The target is a thermonuclease family protein from Limnobacter.

Target sequence: MKAISKYFILLGLLAMHALAWPITAHHIVSGQVDQVVDGDTIHLTDQHGMKRKIRLQGIDAPETQQAWGKQSTKWLEKQIGDHVVEVVLKGRDGYGRDLGVVLLNGEDLNLKAVREGQAWWYKHYAKDQSPEDRELYARAQRDAKIQYKGLWSQKRPEAPWQWRKSHHIGKHNKAAP

Starting binder sequence: MRSPASAYRLIYETLAKRSKGNDPPSKARVRALAREYAQRWLELDDPDARQEFLREFERENSR

In silico complex, binder last:
Amino acid sequence: MKAISKYFILLGLLAMHALAWPITAHHIVSGQVDQVVDGDTIHLTDQHGMKRKIRLQGIDAPETQQAWGKQSTKWLEKQIGDHVVEVVLKGRDGYGRDLGVVLLNGEDLNLKAVREGQAWWYKHYAKDQSPEDRELYARAQRDAKIQYKGLWSQKRPEAPWQWRKSHHIGKHNKAAP
Amino acid sequence: MRSPASAYRLIYETLAKRSKGNDPPSKARVRALAREYAQRWLELDDPDARQEFLREFERENSR
Repeated sequence: MKAISKYFILLGLLAMHALAWPITAHHIVSGQVDQVVDGDTIHLTDQHGMKRKIRLQGIDAPETQQAWGKQSTKWLEKQIGDHVVEVVLKGRDGYGRDLGVVLLNGEDLNLKAVREGQAWWYKHYAKDQSPEDRELYARAQRDAKIQYKGLWSQKRPEAPWQWRKSHHIGKHNKAAP
Repeated sequence: MRSPASAYRLIYETLAKRSKGNDPPSKARVRALAREYAQRWLELDDPDARQEFLREFERENSR
């Protein structure tokens, strides 16, 4: 039986030199999913009882009135509805939502949504993604297209950002303030 | 440079594969422990320190 705490004390001591580093704290929270609002937005209650609106970072799901929008929402509900998830918090948008990567039992659900054709990866929204994630998400989207997964089974899939422009609808999904 | 989600997945999968000679931990316990390790990994802002953290973690927790 190995003493795990011994090595983490040593690694924690190495991290003390980083106390002067800029605070761009990414946090990992745990939370019960309260609602899947649409294919890229959920509400949860975190381990501290705080209610959070999570926008899935790096992806754009079809709008609820757009083709595949209801299917994408239903897919996400099936994946994580009523589950406890972990979320890597990446910041806030200008509308009070937490940007995050949703994790269920080790799996990146943002990535899975792209891989299964339930959301688009959009490089314009990926500026805060690591280079590794940008490449991984781009590959997942290409593979989903080739395999006609989800929204890619449609003859002429329209990007949600183009659909919103054509319908004069903002990016955020809030029903009311 | 390894993303936080990729690090969490590595940590989670390693913990989930640990020996089952005793009562295996629940998925909830694996998630909680993986979150603790991944948070400590995030607090290391230096890429070399992060890589060493994962090497030591794997050495201690692999079969």

All structures and outcomes here are computed by a prediction model, not measured, so real binding may differ.

## Design 1: S3K and R35F

What do S3K and R35F do to the starting binder, our first reference?

Result: The pair comes out behind in the prediction. In the reference, loop residue S3 hydrogen-bonds to the target's E132 and D133, while R35 in helix 2 lies against the target's strand residues I28, V29 and S30. The variant cannot be placed reliably, and either change could be responsible.

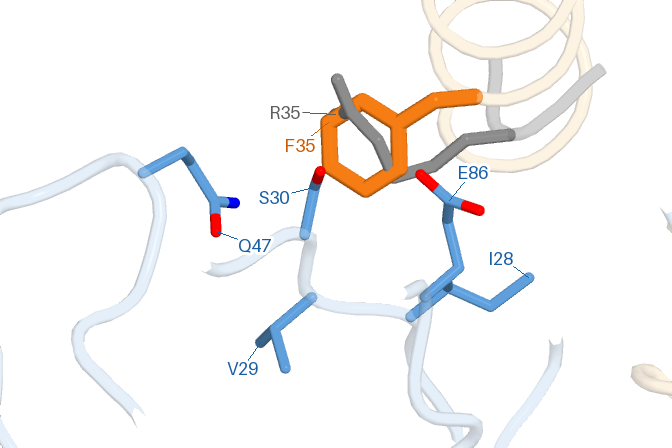
R35F near the target's I28, V29 and S30, with the old side chain gray, the new one orange and target residues blue. Throughout, dashed lines are the polar contacts of just the one model drawn; the text follows the consensus of the predictions, so the two can differ.

## Design 2: R2T, S3Y, R9H and R35L

How does the binder fare with R2T, S3Y, R9H and R35L?

Result: It is predicted to bind much worse. Positions 3 and 35 change again, along with R9, which meets the target's G106 from helix 1, and R2, which only grazes the target's E132. Shortening the arginines may cost reach, but the variant's position is too uncertain to tell.

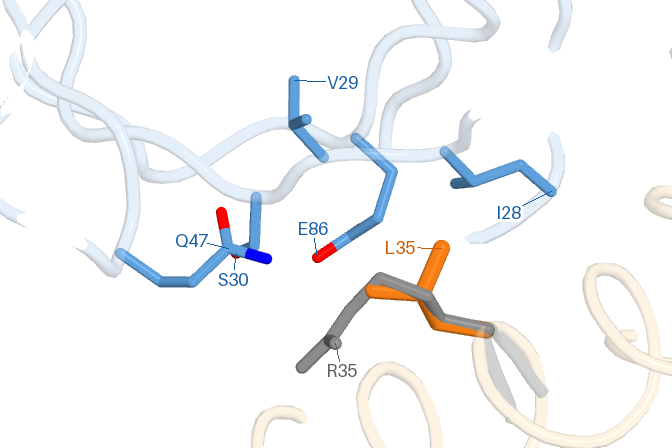
R35L overlaid on the reference pose, beside the target's I28, V29 and S30.

## Design 3: M1Q and L44Y

Do the loop changes M1Q and L44Y matter?

Result: They are computed to be strongly unfavorable, leaving no dependable pose. The binder's M1 only brushes the target's E132, and its L44 has no consistent partner there, so the contacts do not explain the loss.

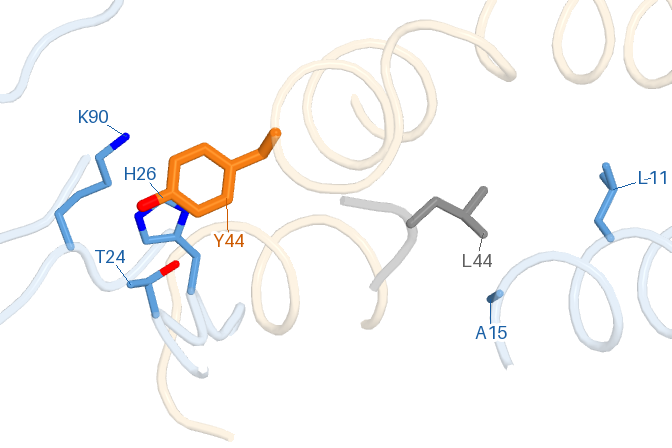
L44Y overlaid on the reference pose, near the target's T24, H26 and K90.

## Design 4: A5V, I11M, R50K and E58R

What happens with A5V and I11M in helix 1, plus R50K and E58R in helix 3?

Result: This design comes out ahead in the prediction and becomes the reference, with all four changes kept. A5 hardly reached the target's V101, L103 and D108, whereas V5 nestles against its V88 and V101. A larger nonpolar side chain plausibly suits these hydrophobic strand residues. The other three positions make no lasting target contact before or after, though they may still contribute.

The binder also shifts: its R9 gains contact with the target's L103, while its S3 and S6 lose their hydrogen bonds to the target's acidic E132 and D133.

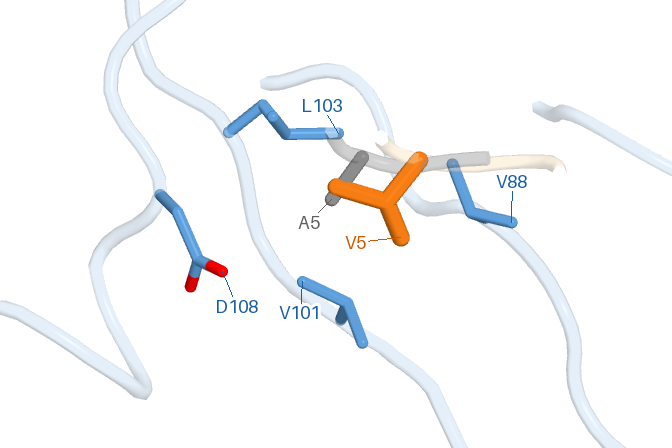
A5V among the target's V88, V101, L103 and D108.

## Design 5: V5G, Y12L, L42T and E43Y

Where do V5G, Y12L, L42T and E43Y leave the binder?

Result: It falls far behind in the prediction, with no clear placement. Three contacting side chains shrink: V5 against the target's V88 and V101, Y12 against its N105 and G106, and L42 against its H27 and I28. Lost packing is a likely cause, and glycine can also loosen a helix. The binder's E43 made only glancing contact.

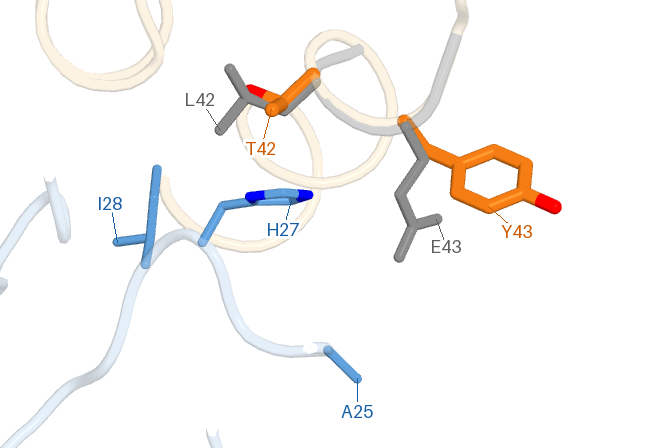
E43Y and L42T overlaid on the reference pose, by the target's A25, H27 and I28.

## Design 6: K27R and E43I

What is the effect of K27R and E43I in helix 2?

Result: The combination is computed to be unfavorable. Like the lysine before it, the binder's R27 only skims the target's N105. Its I43 gives up the faint contact E43 had with the target's A25 and H27. Such small differences offer little explanation.

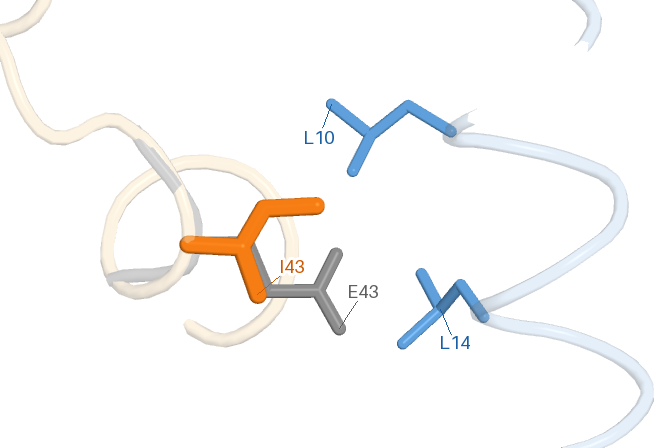
E43I with the reference overlaid on the new pose, near the target's L10 and L14.

## Design 7: S3P, V5I, R35T and L42D

How do S3P, V5I, R35T and L42D work together?

Result: The variant is predicted to bind far worse, and its pose is unresolved. In the reference, R35 now forms a salt bridge with the target's E86, which threonine cannot do. L42D puts a charge where leucine met the target's hydrophobic I28. Both are plausible costs, inseparable from S3P and the extra bulk of V5I.

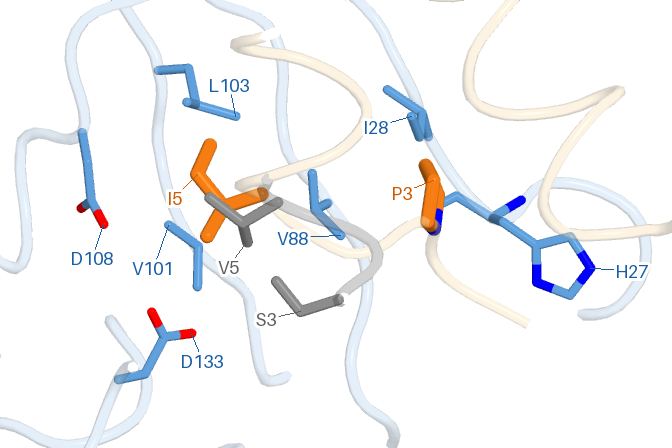
V5I and S3P overlaid on the reference pose, with the target's V88, V101, L103 and D133.

## Design 8: R9N and R35L

What follows from replacing two arginines, with R9N and R35L?

Result: The prediction puts this design well behind and cannot settle on a pose. The binder's R9 rests on the target's L103 and hydrogen-bonds to the backbone of its G106, a span asparagine may be too short for. Leucine at 35 could still pack but cannot pair with the target's E86.

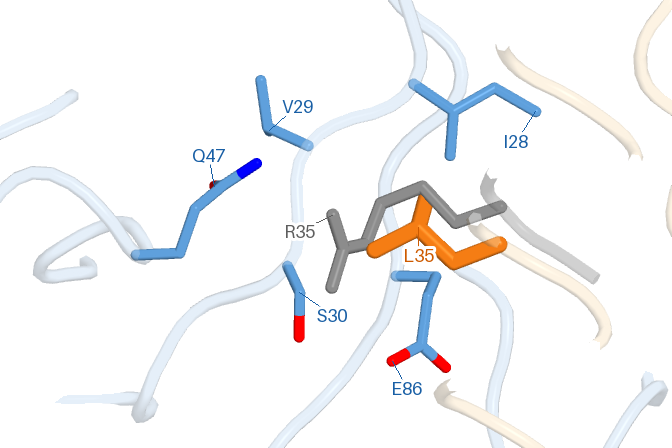
R35L beside the target's I28, V29, S30 and E86.

## Design 9: R9F

What does R9F do by itself?

Result: This single change is computed to be highly unfavorable. Phenylalanine could cover the target's L103, but its ring cannot donate a hydrogen bond to the backbone of G106. With no reliable pose to inspect, the inference is that position 9 benefits from arginine's long stem and polar tip together.

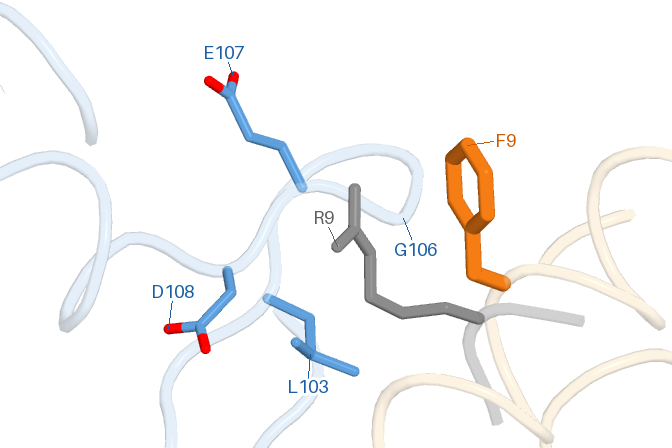
R9F near the target's L103, G106 and D108.

## Design 10: S3V

How does the loop respond to S3V?

Result: The binder is predicted to bind much worse and loses its defined placement. By now its S3 only grazes the target's S130 and D133, so the contacts hardly account for this. Serine may suit the loop's shape or polar surroundings better than branched, nonpolar valine.

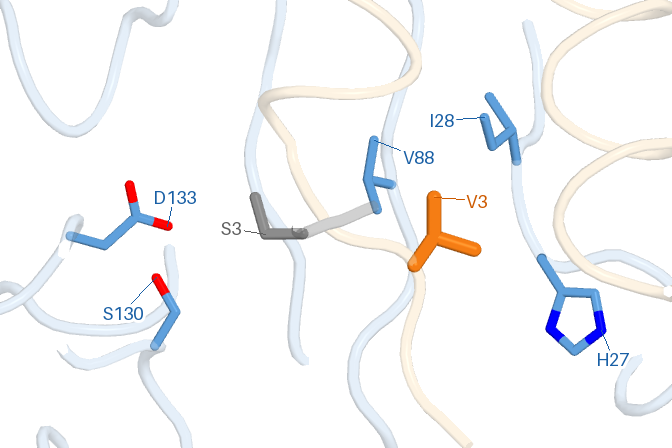
S3V overlaid on the reference pose, near the target's S130 and D133.

## Design 11: Y8R, R31L, R35L and L42Y

What comes of Y8R, R31L, R35L and L42Y?

Result: Together they come out far behind in the prediction, without a trustworthy pose. The binder loses the Y8 ring that lay across the target's I28, E86 and L103, as well as both arginines that paired with E86. Its position 42 also grows beside the target's H27 and I28. No one change can be singled out.

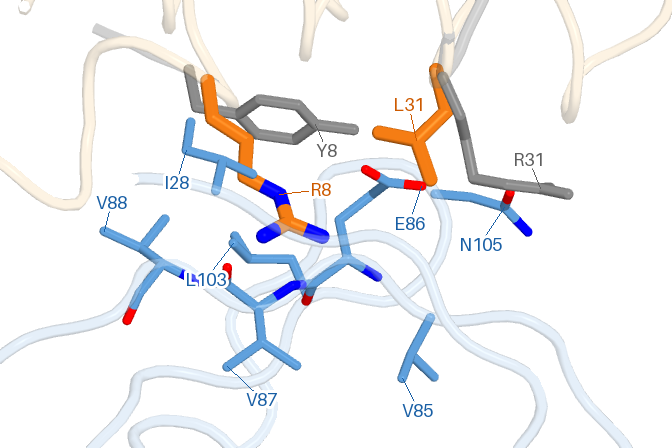
Y8R and R31L overlaid on the reference pose, around the target's I28, E86, L103 and N105.

## Design 12: R31T

What happens when R31T is the only change?

Result: The design is predicted to bind better, and T31 joins the reference. R31 lay against the target's V84 and E86, with a salt bridge to E86 and a hydrogen bond to N105. T31 simply sits against E86, while the binder's R35 keeps its own salt bridge and gains packing there. Perhaps one arginine is enough for this glutamate, and a compact neighbor gives it room.

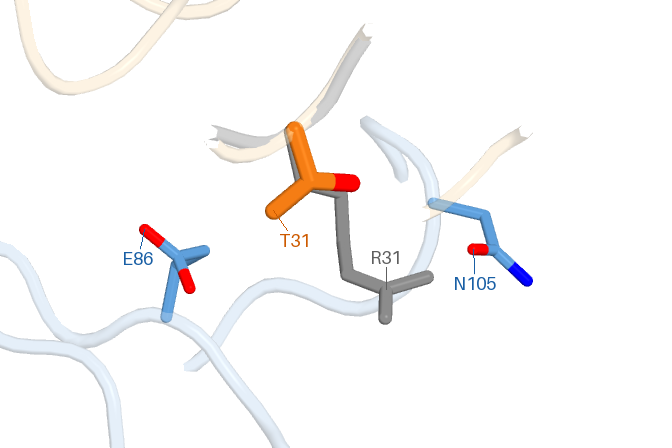
R31T with the reference overlaid on the new pose, by the target's E86 and N105.

## Design 13: Y12F and K27R

How do the conservative changes Y12F and K27R compare with the reference?

Result: They come out behind in the prediction. The binder shifts, although F12 meets the target's N105 and G106 as tyrosine did, and position 27 remains marginal. The tyrosine hydroxyl may suit that polar loop, but K27R also appeared in design 6 and could be the cause.

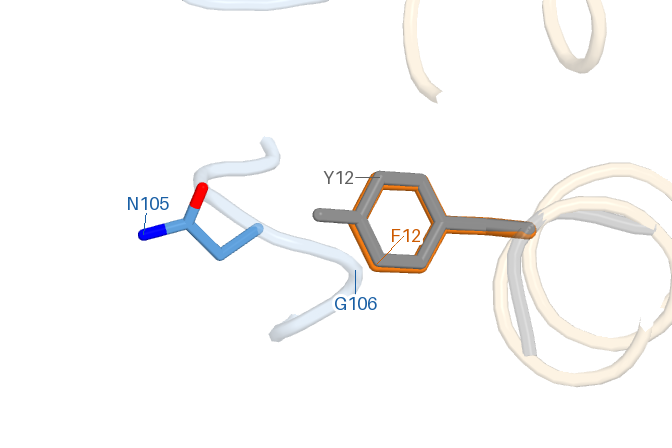
Y12F with the reference overlaid on the new pose, against the target's N105 and G106.

## Design 14: Y8F and E36L

What do Y8F and E36L bring?

Result: The pair is computed to be very unfavorable, and the placement becomes uncertain. The binder's position 8 keeps its ring but loses a hydroxyl that may suit the target's nearby E86. E36 has no regular target contact, yet replacing its charge with a greasy side chain could also matter.

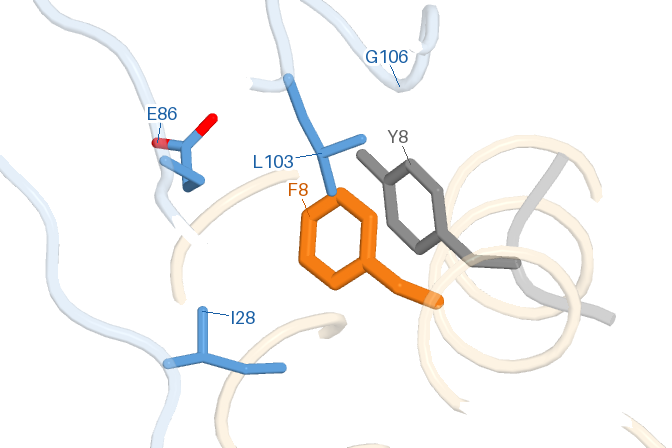
Y8F beside the target's I28, E86 and L103.

## Design 15: Y8K, K27A, R35L and Q39H

How does the binder take Y8K, K27A, R35L and Q39H?

Result: Predicted binding is far worse, with no convincing pose. Besides trimming the peripheral K27, this design replaces Y8, R35 and Q39, which all meet the target's I28, with Q39 hydrogen-bonding to its backbone. Disturbing that whole cluster probably costs too much.

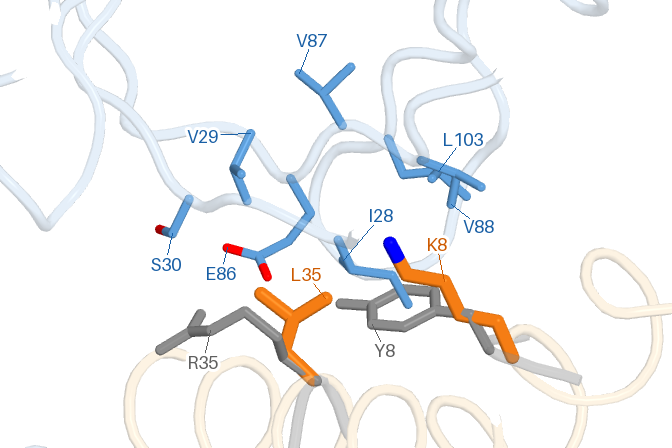
R35L and Y8K overlaid on the reference pose, around the target's I28, S30, E86 and L103.

## Design 16: A38Y and Q39Y

What do neighboring tyrosines, A38Y and Q39Y, do in helix 2?

Result: They land far behind in the prediction. A38 scarcely reached the target's I28, while Y38 lies against it and hydrogen-bonds to the backbone of the target's H26. Y39 keeps glutamine's contacts with the target's H27 and I28.

However, the binder shifts. Its R9 trades the target's L103 and G106 for a salt bridge with D108, and its T31 leaves the target's E86. New contacts from its P4 to the target's H26 and its Y8 to E86 apparently do not compensate.

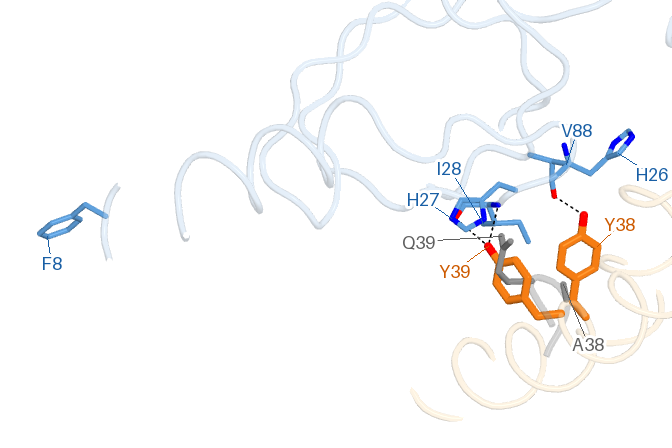
Q39Y and A38Y near the target's H26, H27 and I28.

## Design 17: P4Q, R9F, T31Y and E36I

What is the outcome of P4Q, R9F, T31Y and E36I?

Result: This variant is predicted to bind much worse, and it docks differently. F9 covers the target's I28, E86, L103 and G106 but lacks arginine's hydrogen bond, echoing design 9. Position 31 moves from the target's E86 to its H27 and I28. The binder's Q4 reaches the target's D133, and its I36 finds the target's L14, A18 and W21. The new hydrophobic surfaces may encourage a less favorable arrangement.

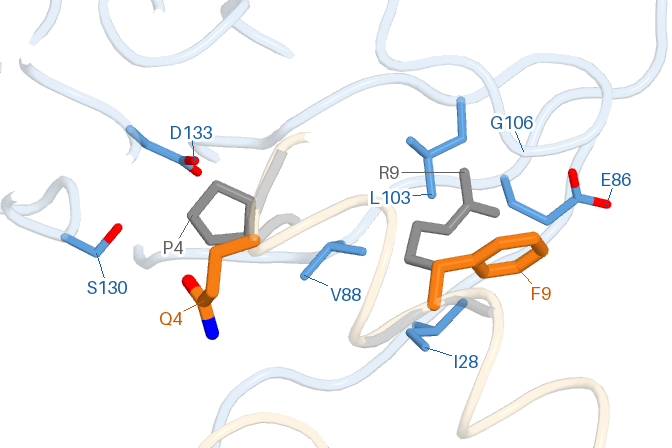
R9F and P4Q with the reference overlaid on the new pose, near the target's I28, L103, G106 and D133.

## Design 18: R2P and L42F

Where do R2P and L42F take the design?

Result: It comes out ahead in the prediction, and both changes are kept. The binder's L42 met only the target's I28, whereas F42 spreads across H26, H27, I28 and V88. The broad ring plausibly fills this patch better, though P2, which like R2 makes no lasting contact, could help through the loop's shape. The binder's P4 also gains the target's H26 and its Q39 packs against I28, while its R35 loses some packing with E86.

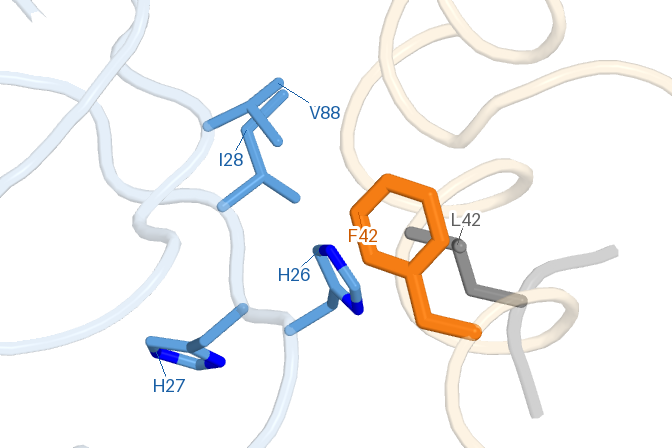
L42F against the target's H26, H27, I28 and V88.

## The final design

Design 18 is the best overall, with a confidently modelled interface, and is predicted to bind far better than the start. It carries R2P, A5V, I11M, R31T, L42F, R50K and E58R.

Final sequence: MPSPVSAYRLMYETLAKRSKGNDPPSKARVTALAREYAQRWFELDDPDAKQEFLREFRRENSR

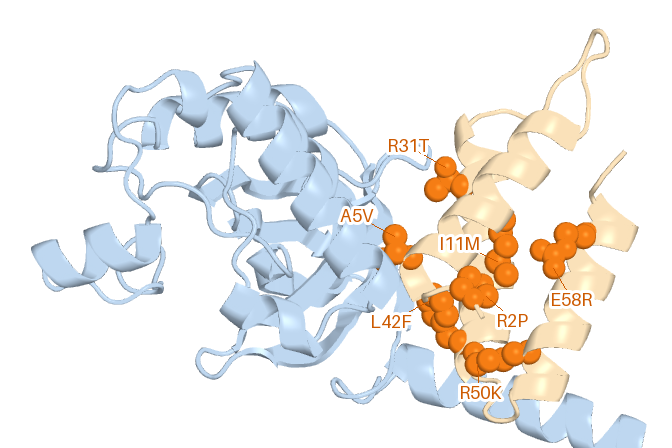
The final complex, with the target pale blue, the binder pale orange and side chains that differ from the start as orange spheres.

## What this target wants

The predictions favor nonpolar cover for the target's I28, V88, V101 and L103. The binder supplies it with valine at 5, tyrosine at 8 and phenylalanine at 42, although none of these was tested alone.

Around that patch, they favor arginine at binder position 9 to span the target's L103 and G106 backbone, and arginine at 35 to pair with its E86, with a compact threonine at 31. The binder's Y12 against the target's N105 and G106, Q39 bonded to H27 and the I28 backbone, and S6 bonded to E132 complete the rim.

The clearest changes to avoid are R9F and S3V, each computed to be very unfavorable alone. Replacing Y8 or R35 and adding tyrosines at 38 and 39 also fare poorly, though only combinations were tried. Extra contacts appear to be of little use when they pull the binder out of position.